A tyrosine on a helix of the target, a DUF3303 domain-containing protein from Alphaproteobacteria, stands out in the site studied here. The starting antibody Fv surrounds it with heavy-chain rings, while the light chain reaches a second helix bearing both charged and nonpolar side chains. All structures and binding effects described here are predicted by computer, and none is measured in a laboratory.

Target: MLYHLKYVLYDDKKLAAQEYYKNMTQEERDGEFPEGVTKIARVHNSASGYGYVIVDAESHEKLHGFMMSWAPMCTFPQVEAMIDDEGLLKVI

Starting Fv: VH: EVQLVQSGAEVKKPGESLKISCKGSGYNFGGYFLGWVRQMPGKGLEWMGIIHTFFDDPRYSPSFQGQVTISADKSISTAYLQWSSLKASDTAMYYCARVNPFKGAWALDIWGQGTMVTVSS VL: DIQMTQSPSTLSASVGDRVTITCRASQSVTDYFAWYQQRPGKAPKLLIYKVSSLESGVPSRFSGSGSGTEFTLTISSLQPDDFATYYCQHFDVDTFKATFGQGTKVEIK

Structure prediction before any mutation:
């Protein structure tokens, strides 16, 4: 299932969150998305402290586990279920 | 080697304060959560709370809210558990454990050796 | 609150026996579910995470299964090192709370 997420860093956490991500090892970055959640795309507006993520998550519970791993530094004000072109053709 | 090393055993009297430590090495300490688990003599495992070690953001089990303070100092890769006023019922083994929300599926994948705290009147 | 109840509380077995430990949750839980081994005088050690995934370095004689309210740990052929206490545990990501079962002590017969 495809999801479009907006993350927004807390006002006082932007620099700390950037440092946190910079300090991740390659192994930790490779494992950032847990089993059952695949990154399709992620883009950041680092100046404004927000960004967008498109993921393929196998369940709502897996998606939520991913979001909660980041809960100390951000909120997710947008969590939207999406379909791709193939999925669209199946329902129209 | 990835490990958590806890401070040594403590013998205390009721009403005294105590701060015990858990130091991580061999991994990015600030990249993970760290949990505290109590084991009273001859009893099972009890969840006390968790902290995100980078953001120093503790969350407590309801039974321990207001009873203990959990904190972290990522600059020295160390987490702490502290009491302002110990009770005899605080006599237990205390474990720290790394909580891995990534490939570990929120499991406690690395454990400290434990700190025995004895509180006797 | 979710409660985790293990059965049996104590079990006696011989080397080579097949051992099954059951953990029952008071309500349905997710697959953020793990099993730990604690040898006498030692810290707990992760055996199984995500219901059925073996932690690195854990022998293949250990296996986990289940979903919803009922989970099992199986030791296919008990070895001398397996005499220990075993704990099930679920992690609730919404509340950042782990809940442990009361433990199952596996003793030599």
């Amino acid at each position: 299932m495809l999801y479009h997420l907006k993350y927004v860093l807390y006002d006082d956490k932007k620099l700390a969150a950037q440092e946190y991500y910079k300090n991740m090892t390659q192994e930790e970055r490779d494992g950032e998305f847990p089993e059952g959640v695949t990154k399709i795309a992620r883009v950041h507006n680092s100046a404004s402290g927000y960004g967008y993520v498109i993921v393929d998550a196998e369940s709502h519970e897996k998606l939520h586990g991913f979001m909660m791993s980041w809960a100390p530094m951000c909120t997710f004000p947008q969590v939207e279920a999406m379909i791709d072109d193939e999925g669209l053709l199946k329902v129209i | 080697e990835v490990q958590l090393v806890q401070s040594g055993a403590e013998v205390k009297k009721p009403g005294e304060s105590l701060k015990i430590s858990c130091k991580g090495s061999g991994y990015n300490f600030g990249g993970y959560f760290l949990g505290w688990v109590r084991q009273m003599p001859g009893k099972g495992l009890e969840w006390m709370g968790i902290i995100h070690t980078f953001f120093d953001d503790p969350r407590y089990s309801p039974s321990f809210q207001g009873q203990v303070t959990i904190s972290a100092d990522k600059s020295i890769s160390t987490a702490y558990l502290q009491w302002s006023s110990l009770k005899a019922s605080d006599t237990a083994m205390y474990y720290c454990a790394r909580v891995n929300p990534f490939k570990g599926a929120w499991a406690l994948d690395i454990w400290g050796q434990g700190t025995m705290v004895t509180v006797s009147s | 609150d979710i409660q985790m109840t293990q059965s049996p509380s104590t079990l006696s077995a011989s080397v080579g026996d097949r051992v099954t430990i059951t953990c029952r949750a008071s309500q349905s839980v997710t697959d953020y579910f793990a099993w730990y081994q604690q040898r006498p005088g030692k810290a707990p050690k992760l055996l199984i995470y995500k219901v059925s995934s073996l932690e690195s370095g854990v022998p293949s004689r250990f296996s986990g299964s289940g979903s919803g309210t009922e989970f099992t740990l199986t030791i296919s052929s008990l070895q001398p090192d397996d005499f220990a206490t075993y704990y099930c545990q679920h992690f609730d990501v919404d509340t950042f709370k782990a809940t442990f079962g009361q433990g199952t002590k596996v003793e030599i017969k």

Numbering runs sequentially along each chain rather than following an antibody scheme. Binder residues are labelled heavy or light, and all others belong to the target. Each trial mutates the incumbent, the best design so far, and is compared with it.

## Trial 1: Three separate loops

Heavy N28G/F102T with light D31E is predicted to diminish binding sharply. In the starting design, heavy Asn28 hydrogen-bonds to Glu28 and the Asn23 backbone, heavy Phe102 rests on Gly31 and Glu32, and light Asp31 forms a salt bridge with Lys62. Glycine removes the hydrogen-bonding side chain, threonine offers less surface, and glutamate shifts the charge outward. The variant has no reliable modelled pose, so these are only possible causes.

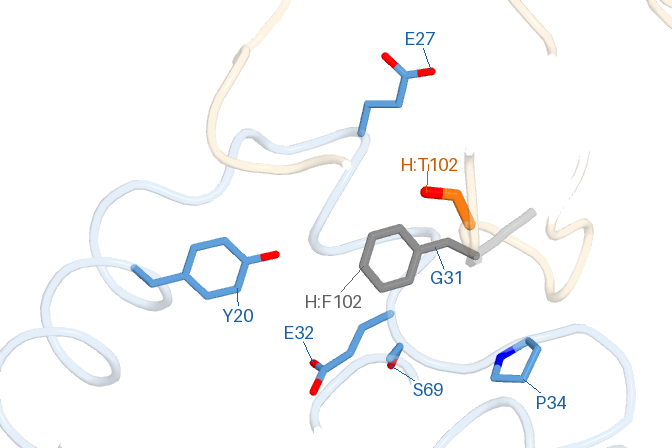
Heavy F102T near target Gly31 and Glu32, with the old side chain gray, the new one orange and target residues blue. Here and below, any dashes link polar atoms that lie close in one sampled model; the description keeps to bonds found in a majority of the models.

## Trial 2: Three phenylalanines

With heavy F54L/F55Y and light F96V, predicted binding is much weaker. Heavy Phe54 and Phe55, in CDR-H2, cover a largely nonpolar patch around Ala16 and Tyr20, and light Phe96 lies against Met68. Two rings give way to smaller side chains and the third gains a hydroxyl that may be costly to bury, though the pose is too uncertain to check this.

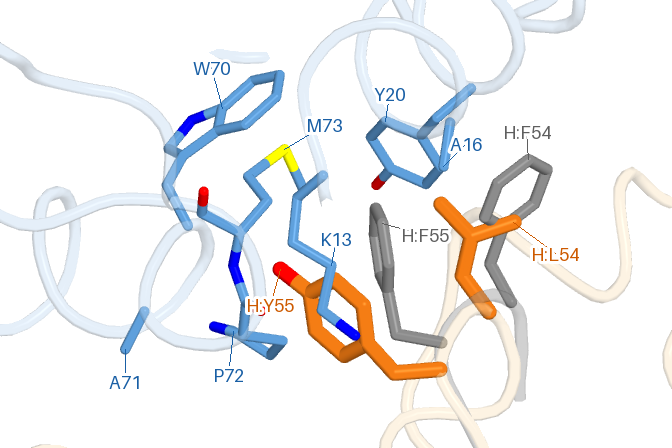
Heavy F54L/F55Y laid onto the earlier design's pose, beside target Ala16, Tyr20 and Met73.

## Trial 3: Rings in CDR-H1 and CDR-H2

Heavy F33T/F54Y/F55M is expected to hurt badly. Heavy Phe33 and Phe55 both touch Pro72, whose ring is a good partner for aromatic faces. Threonine and methionine give up those faces, while tyrosine adds polarity at heavy 54. No dependable placement emerges to show which matters.

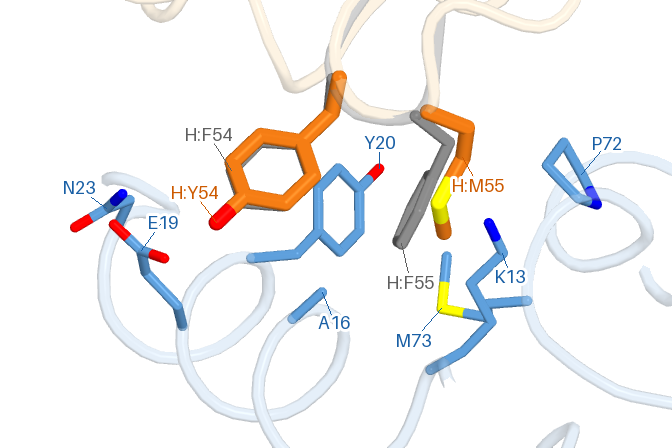
Heavy F54Y/F55M overlaid on the earlier design's pose, with target Ala16, Glu19, Tyr20 and Pro72.

## Trial 4: Heavy 31 and light 32

Pairing heavy G31K with light Y32I leaves predicted binding greatly reduced. Heavy Gly31 bonds to Tyr20 through its backbone, a close approach that lysine might disturb. Light Tyr32 lies over Gly65 and bonds to the Glu61 backbone, which isoleucine's side chain cannot do. The variant cannot be positioned with confidence.

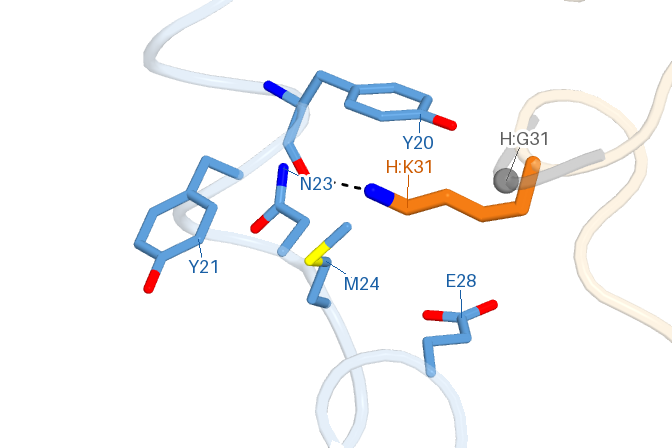
Heavy G31K near target Tyr20, Asn23 and Met24.

## Trial 5: Heavy 28 and 52, light 96

Heavy N28R/H52Q with light F96Y is predicted to boost binding. Heavy Arg28 keeps the bond to the Asn23 backbone, adds one to the Tyr20 backbone, lies along both residues and forms a salt bridge with Glu28 in place of a neutral hydrogen bond. Arginine's reach and several donors seem well suited to this cluster of acceptors.

Light Tyr96 still touches Met68 and now bonds to its backbone, while heavy Gln52 keeps Pro72 but lets go of Tyr20. The credit cannot be divided, and all three mutations enter the new incumbent.

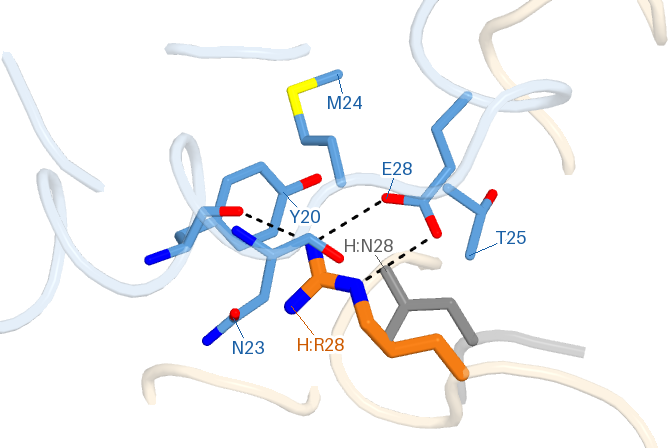
Heavy N28R among target Tyr20, Asn23 and Glu28.

## Trial 6: Heavy 55 and 100

Predicted binding falls steeply with heavy F55Y/N100I, and no trustworthy pose results. A hydroxyl may again sit poorly where heavy Phe55 meets Ala16, Ala17 and Met73. Heavy Asn100 has no lasting target contact, but replacing it could alter the shape of CDR-H3.

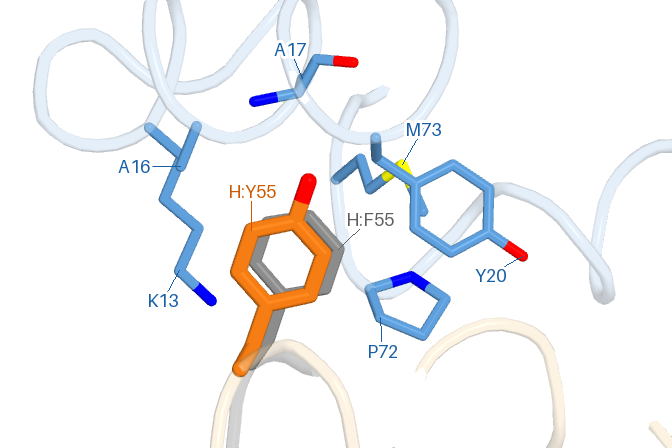
Heavy F55Y beside target Ala16, Ala17, Tyr20 and Met73.

## Trial 7: Heavy 102 and light 96

Heavy F102R with light Y96F leaves predicted binding essentially unchanged. Heavy Arg102 retains the phenylalanine's contacts with Glu28 and Gly31, reaches Glu32 and forms a salt bridge with Glu28. Light Phe96 stays on Met68 but loses the backbone hydrogen bond. Gain and loss may cancel, or both may be small. The incumbent stays.

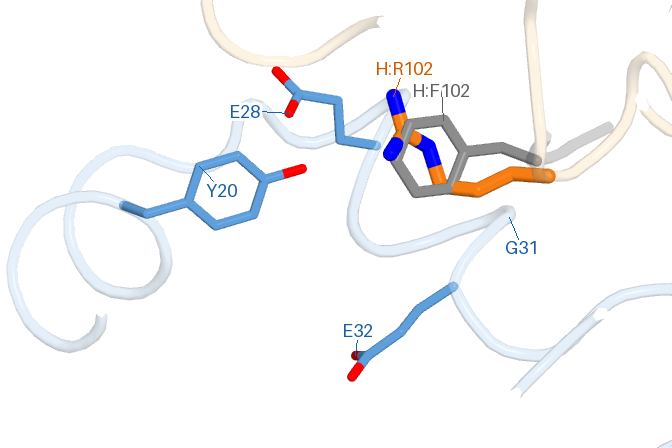
Heavy F102R next to target Glu28, Gly31 and Glu32.

## Trial 8: Across the heavy-chain CDRs

Heavy F33W/F55L/F102D is expected to hurt severely. Tryptophan enlarges the ring over Ser69 and Pro72, leucine reshapes the contact near Met73, and aspartate brings negative charge toward Glu28. Repulsion is plausible, but without a credible pose it remains a guess.

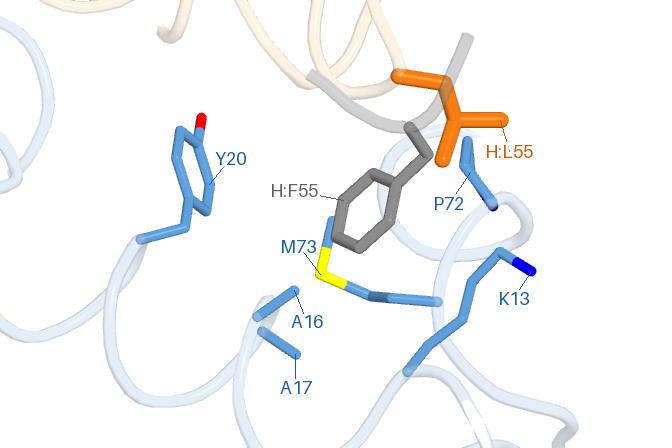
Heavy F55L with target Ala16, Tyr20, Pro72 and Met73.

## Trial 9: Heavy 33 and 54

For heavy F33I/F54Y, predicted binding is far weaker. Isoleucine replaces a flat ring on Ser69 and Pro72 with a branched chain, and tyrosine adds a hydroxyl near Ala16, Glu19 and Tyr20. The pose is again unresolved. These modest changes suggest that at least one position needs a close fit.

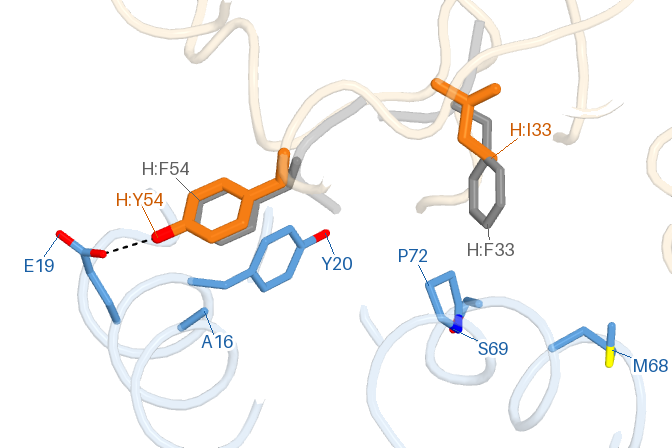
Heavy F33I/F54Y near target Ala16, Tyr20, Ser69 and Pro72.

## Trial 10: Heavy 55 and 101

Heavy F55I/P101H is predicted to boost binding greatly. Heavy Ile55 gives up the ring's contacts with Ala16, Ala17 and Tyr20, keeps Lys13 and Met73, and adds Pro72. Heavy His101 touches Ser69, as the proline did.

Other residues adjust: heavy Phe54 reaches Met73, light Tyr96 reaches Pro72, and heavy Lys103 makes a backbone-to-backbone bond with Gly31, although heavy Arg28 loses Tyr20. A compact side chain may let CDR-H2 settle, or removing proline may free CDR-H3. Both mutations are carried forward.

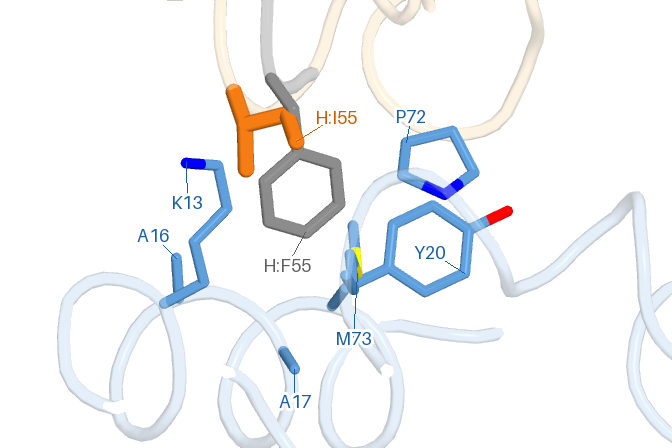
Heavy F55I beside target Lys13, Pro72 and Met73.

## Trial 11: Heavy 32, 33 and 57

With heavy Y32R/F33M/D57E, predicted binding is reduced. Heavy Arg32 forms a salt bridge with Glu28, and heavy Glu57 forms one with Lys13, where their predecessors only grazed the target. Heavy Met33, however, merely brushes Pro72, on which the phenylalanine rested. Surface salt bridges compete with water and may not repay that lost packing.

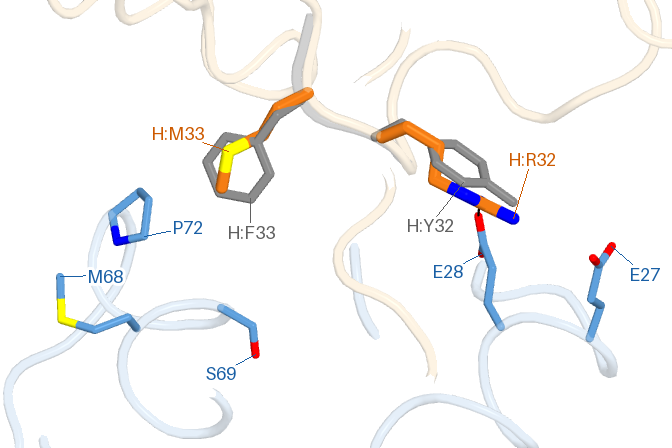
Heavy Y32R/F33M with target Glu28, Ser69 and Pro72.

## Trial 12: Heavy 33 and 55, light 96

Heavy F33W/I55V with light Y96F is expected to hurt. Heavy Trp33 keeps the contact with Pro72, but the shorter heavy Val55 loses it. Light Phe96 loses both Pro72 and the bond to the Met68 backbone, and heavy Trp106 slips off Met68. Looser packing here may outweigh the salt bridges that appear with Lys62 and Glu35.

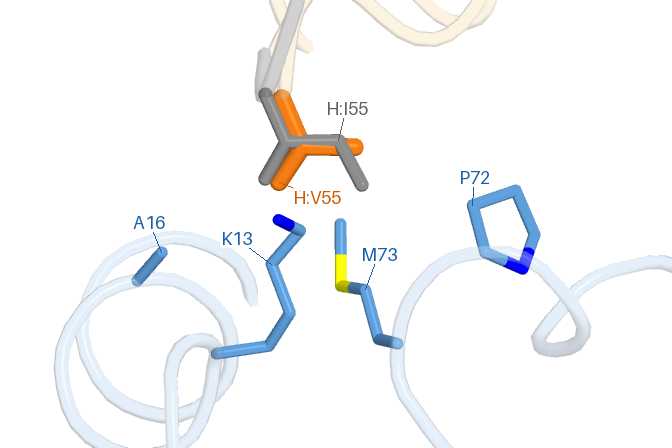
Heavy I55V near target Lys13, Pro72 and Met73.

## Trial 13: Heavy 30, 54 and 104

Predicted binding is much weaker after heavy G30D/F54I/G104A. Heavy Asp30 places a negative charge near Glu19, and heavy Ile54 keeps Ala16 and Tyr20 but loses the ring's reach to Glu19 and Met73. Heavy Ala104 makes no stable contact, and neighboring heavy Lys103 loses its bond to Gly31. Repulsion, reduced coverage and a shifted loop could each contribute.

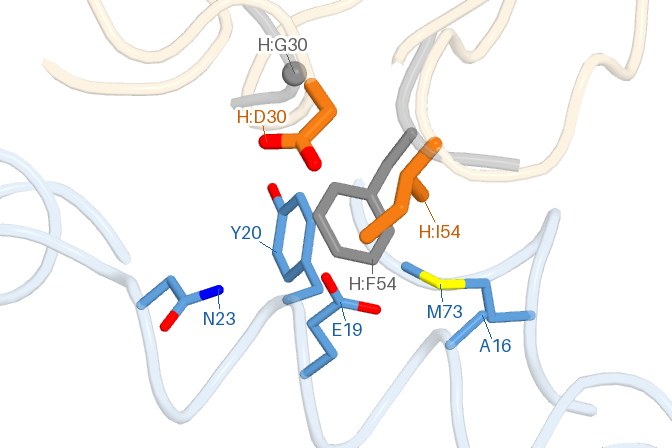
Heavy G30D/F54I beside target Ala16, Glu19, Tyr20 and Met73.

## Trial 14: Both position 32s and light 93

Heavy Y32L with light Y32H/V93A is predicted to diminish binding greatly. In the incumbent, heavy Tyr32 only skims Glu28, light Tyr32 skims Glu61, Lys62 and Gly65, and light Val93 sits against Met68. All three shrink, and no reliable pose is found. Such modest contacts do not readily explain so large a loss.

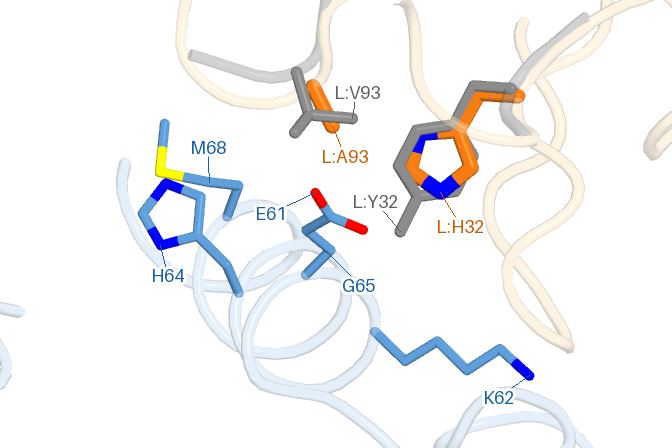
Light Y32H/V93A laid onto the earlier design's pose, near target Glu61, Gly65 and Met68.

## Trial 15: Within CDR-H1

Heavy G30N/G31I/F33I leaves predicted binding sharply reduced. Heavy Asn30, like the glycine, hardly meets Tyr20. Heavy Ile31 keeps the backbone bond to Tyr20 and adds packing against Tyr20, Asn23 and Met24, but heavy Ile33 loses Pro72. The new contacts evidently fail to compensate, perhaps for the missing ring or for the flexibility the glycines gave the loop.

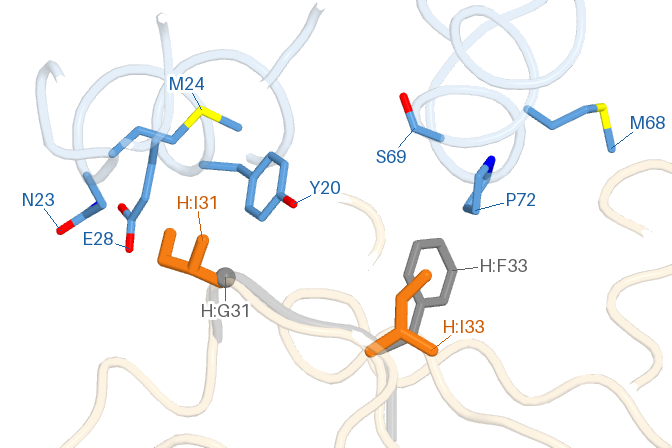
Heavy G31I/F33I with target Tyr20, Asn23, Met24 and Pro72.

## Trial 16: Heavy 55 and light 94

Combining heavy I55F with light D94Y is expected to hurt greatly. The restored heavy Phe55 regains Ala16, Ala17 and Tyr20 but leaves Pro72, and heavy Phe54 loses Met73. Light Tyr94 trades the aspartate's hydrogen bond to His64 for packing on Glu61 and His64, while light Val93 leaves Met68. The result fits a preference for isoleucine at heavy 55, but does not isolate it.

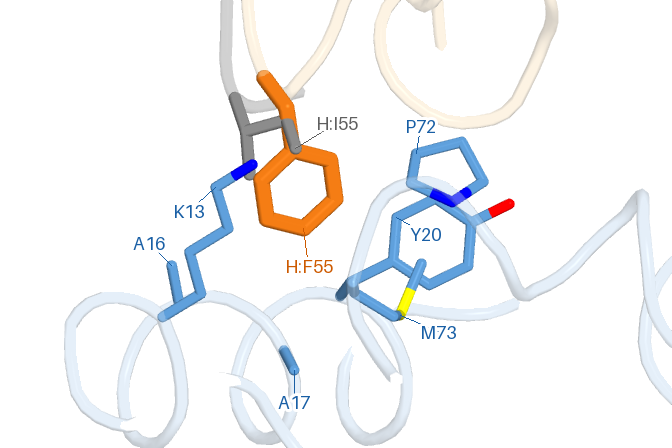
Heavy I55F among target Ala16, Ala17, Tyr20 and Met73.

## Trial 17: Heavy 53 and 102, light 50

With heavy T53P/F102L and light K50R, predicted binding is improved. Heavy Leu102 keeps Glu28 and Gly31 and adds Glu27, while heavy Arg28 recovers its packing and backbone bond at Tyr20. Heavy 53 has no steady target contact before or after, though proline might stiffen CDR-H2. Light Arg50 sits near the like-charged Lys62, so its contacts suggest no benefit. All three pass into the incumbent.

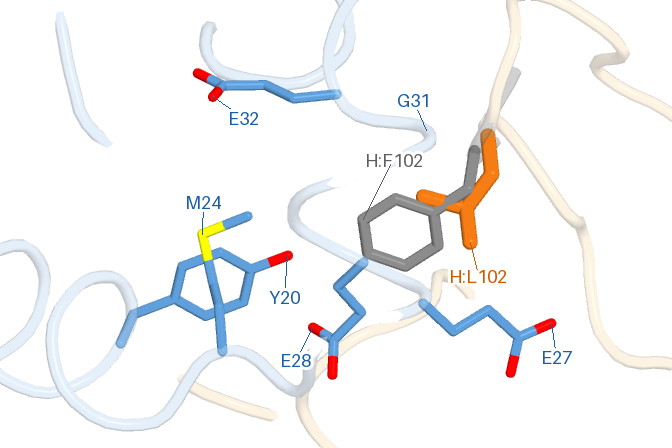
Heavy F102L next to target Glu27, Glu28 and Gly31.

## Trial 18: Heavy 28 and light 94

Heavy R28K with light D94Y makes predicted binding far weaker. Heavy Lys28 preserves the Glu28 salt bridge and the Asn23 backbone bond, but loses the Tyr20 bond and much of arginine's packing. Light Tyr94 bonds to His60 instead of His64, and heavy Trp106 and light Tyr32 lose their bonds to the Gly65 backbone. Light D94Y has now accompanied two large losses, making it a suspect, although it is never tested alone.

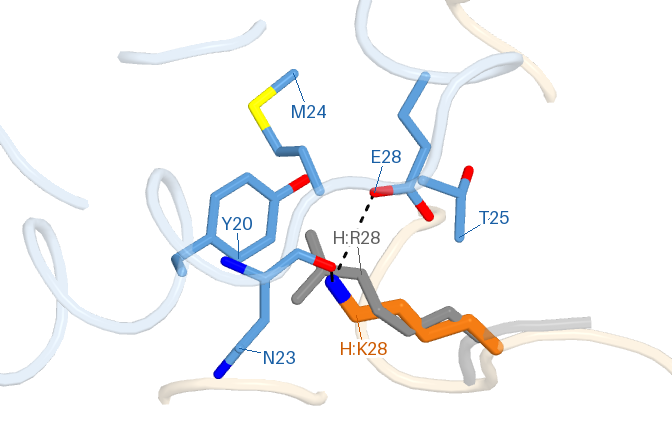
Heavy R28K beside target Tyr20, Asn23, Thr25 and Glu28.

## What this target wants

The best design overall comes from trial 17 and carries heavy N28R/H52Q/T53P/F55I/P101H/F102L with light K50R/F96Y. Its predicted binding is far stronger than that of the start, and its interface is modelled with confidence.

Final Fv: VH: EVQLVQSGAEVKKPGESLKISCKGSGYRFGGYFLGWVRQMPGKGLEWMGIIQPFIDDPRYSPSFQGQVTISADKSISTAYLQWSSLKASDTAMYYCARVNHLKGAWALDIWGQGTMVTVSS VL: DIQMTQSPSTLSASVGDRVTITCRASQSVTDYFAWYQQRPGKAPKLLIYRVSSLESGVPSRFSGSGSGTEFTLTISSLQPDDFATYYCQHFDVDTYKATFGQGTKVEIK

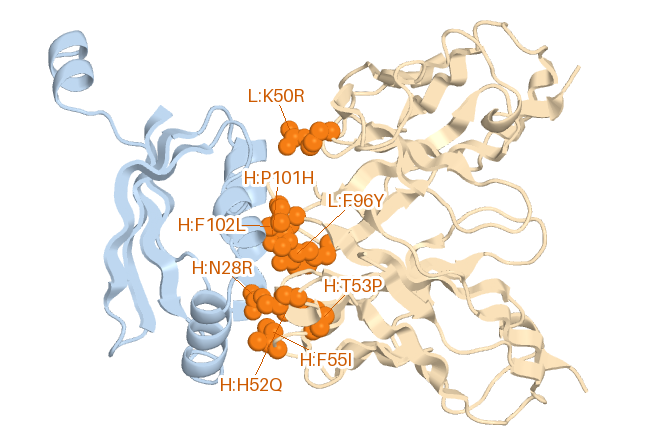
The final complex, with the target pale blue, the binder pale orange and side chains that differ from the start as orange spheres.

Because mutations come in groups, the preferences at individual positions are inferences. Around Tyr20, Asn23 and Glu28, the predictions favor arginine at heavy 28, combining charge, backbone hydrogen bonds and packing, with glycine at heavy 31 and phenylalanine at heavy 54. Over Pro72 and Met73, they favor closely fitted nonpolar shapes: phenylalanine at heavy 33 and isoleucine at heavy 55.

Along His64 to Ser69, the favored design uses light Asp94 and Tyr96 for hydrogen bonds, and light Val93 and heavy Trp106 for packing. Heavy His101 also meets Ser69, while heavy 102 appears tolerant, accommodating leucine, phenylalanine or arginine.

The predictions argue against replacing the rings at heavy 33 and 54, enlarging the CDR-H1 glycines, placing acids near Glu19 or Glu28, and putting tyrosine at heavy 55 or light 94. They favor preserving close packing and backbone hydrogen bonds over exchanging them for extra salt bridges.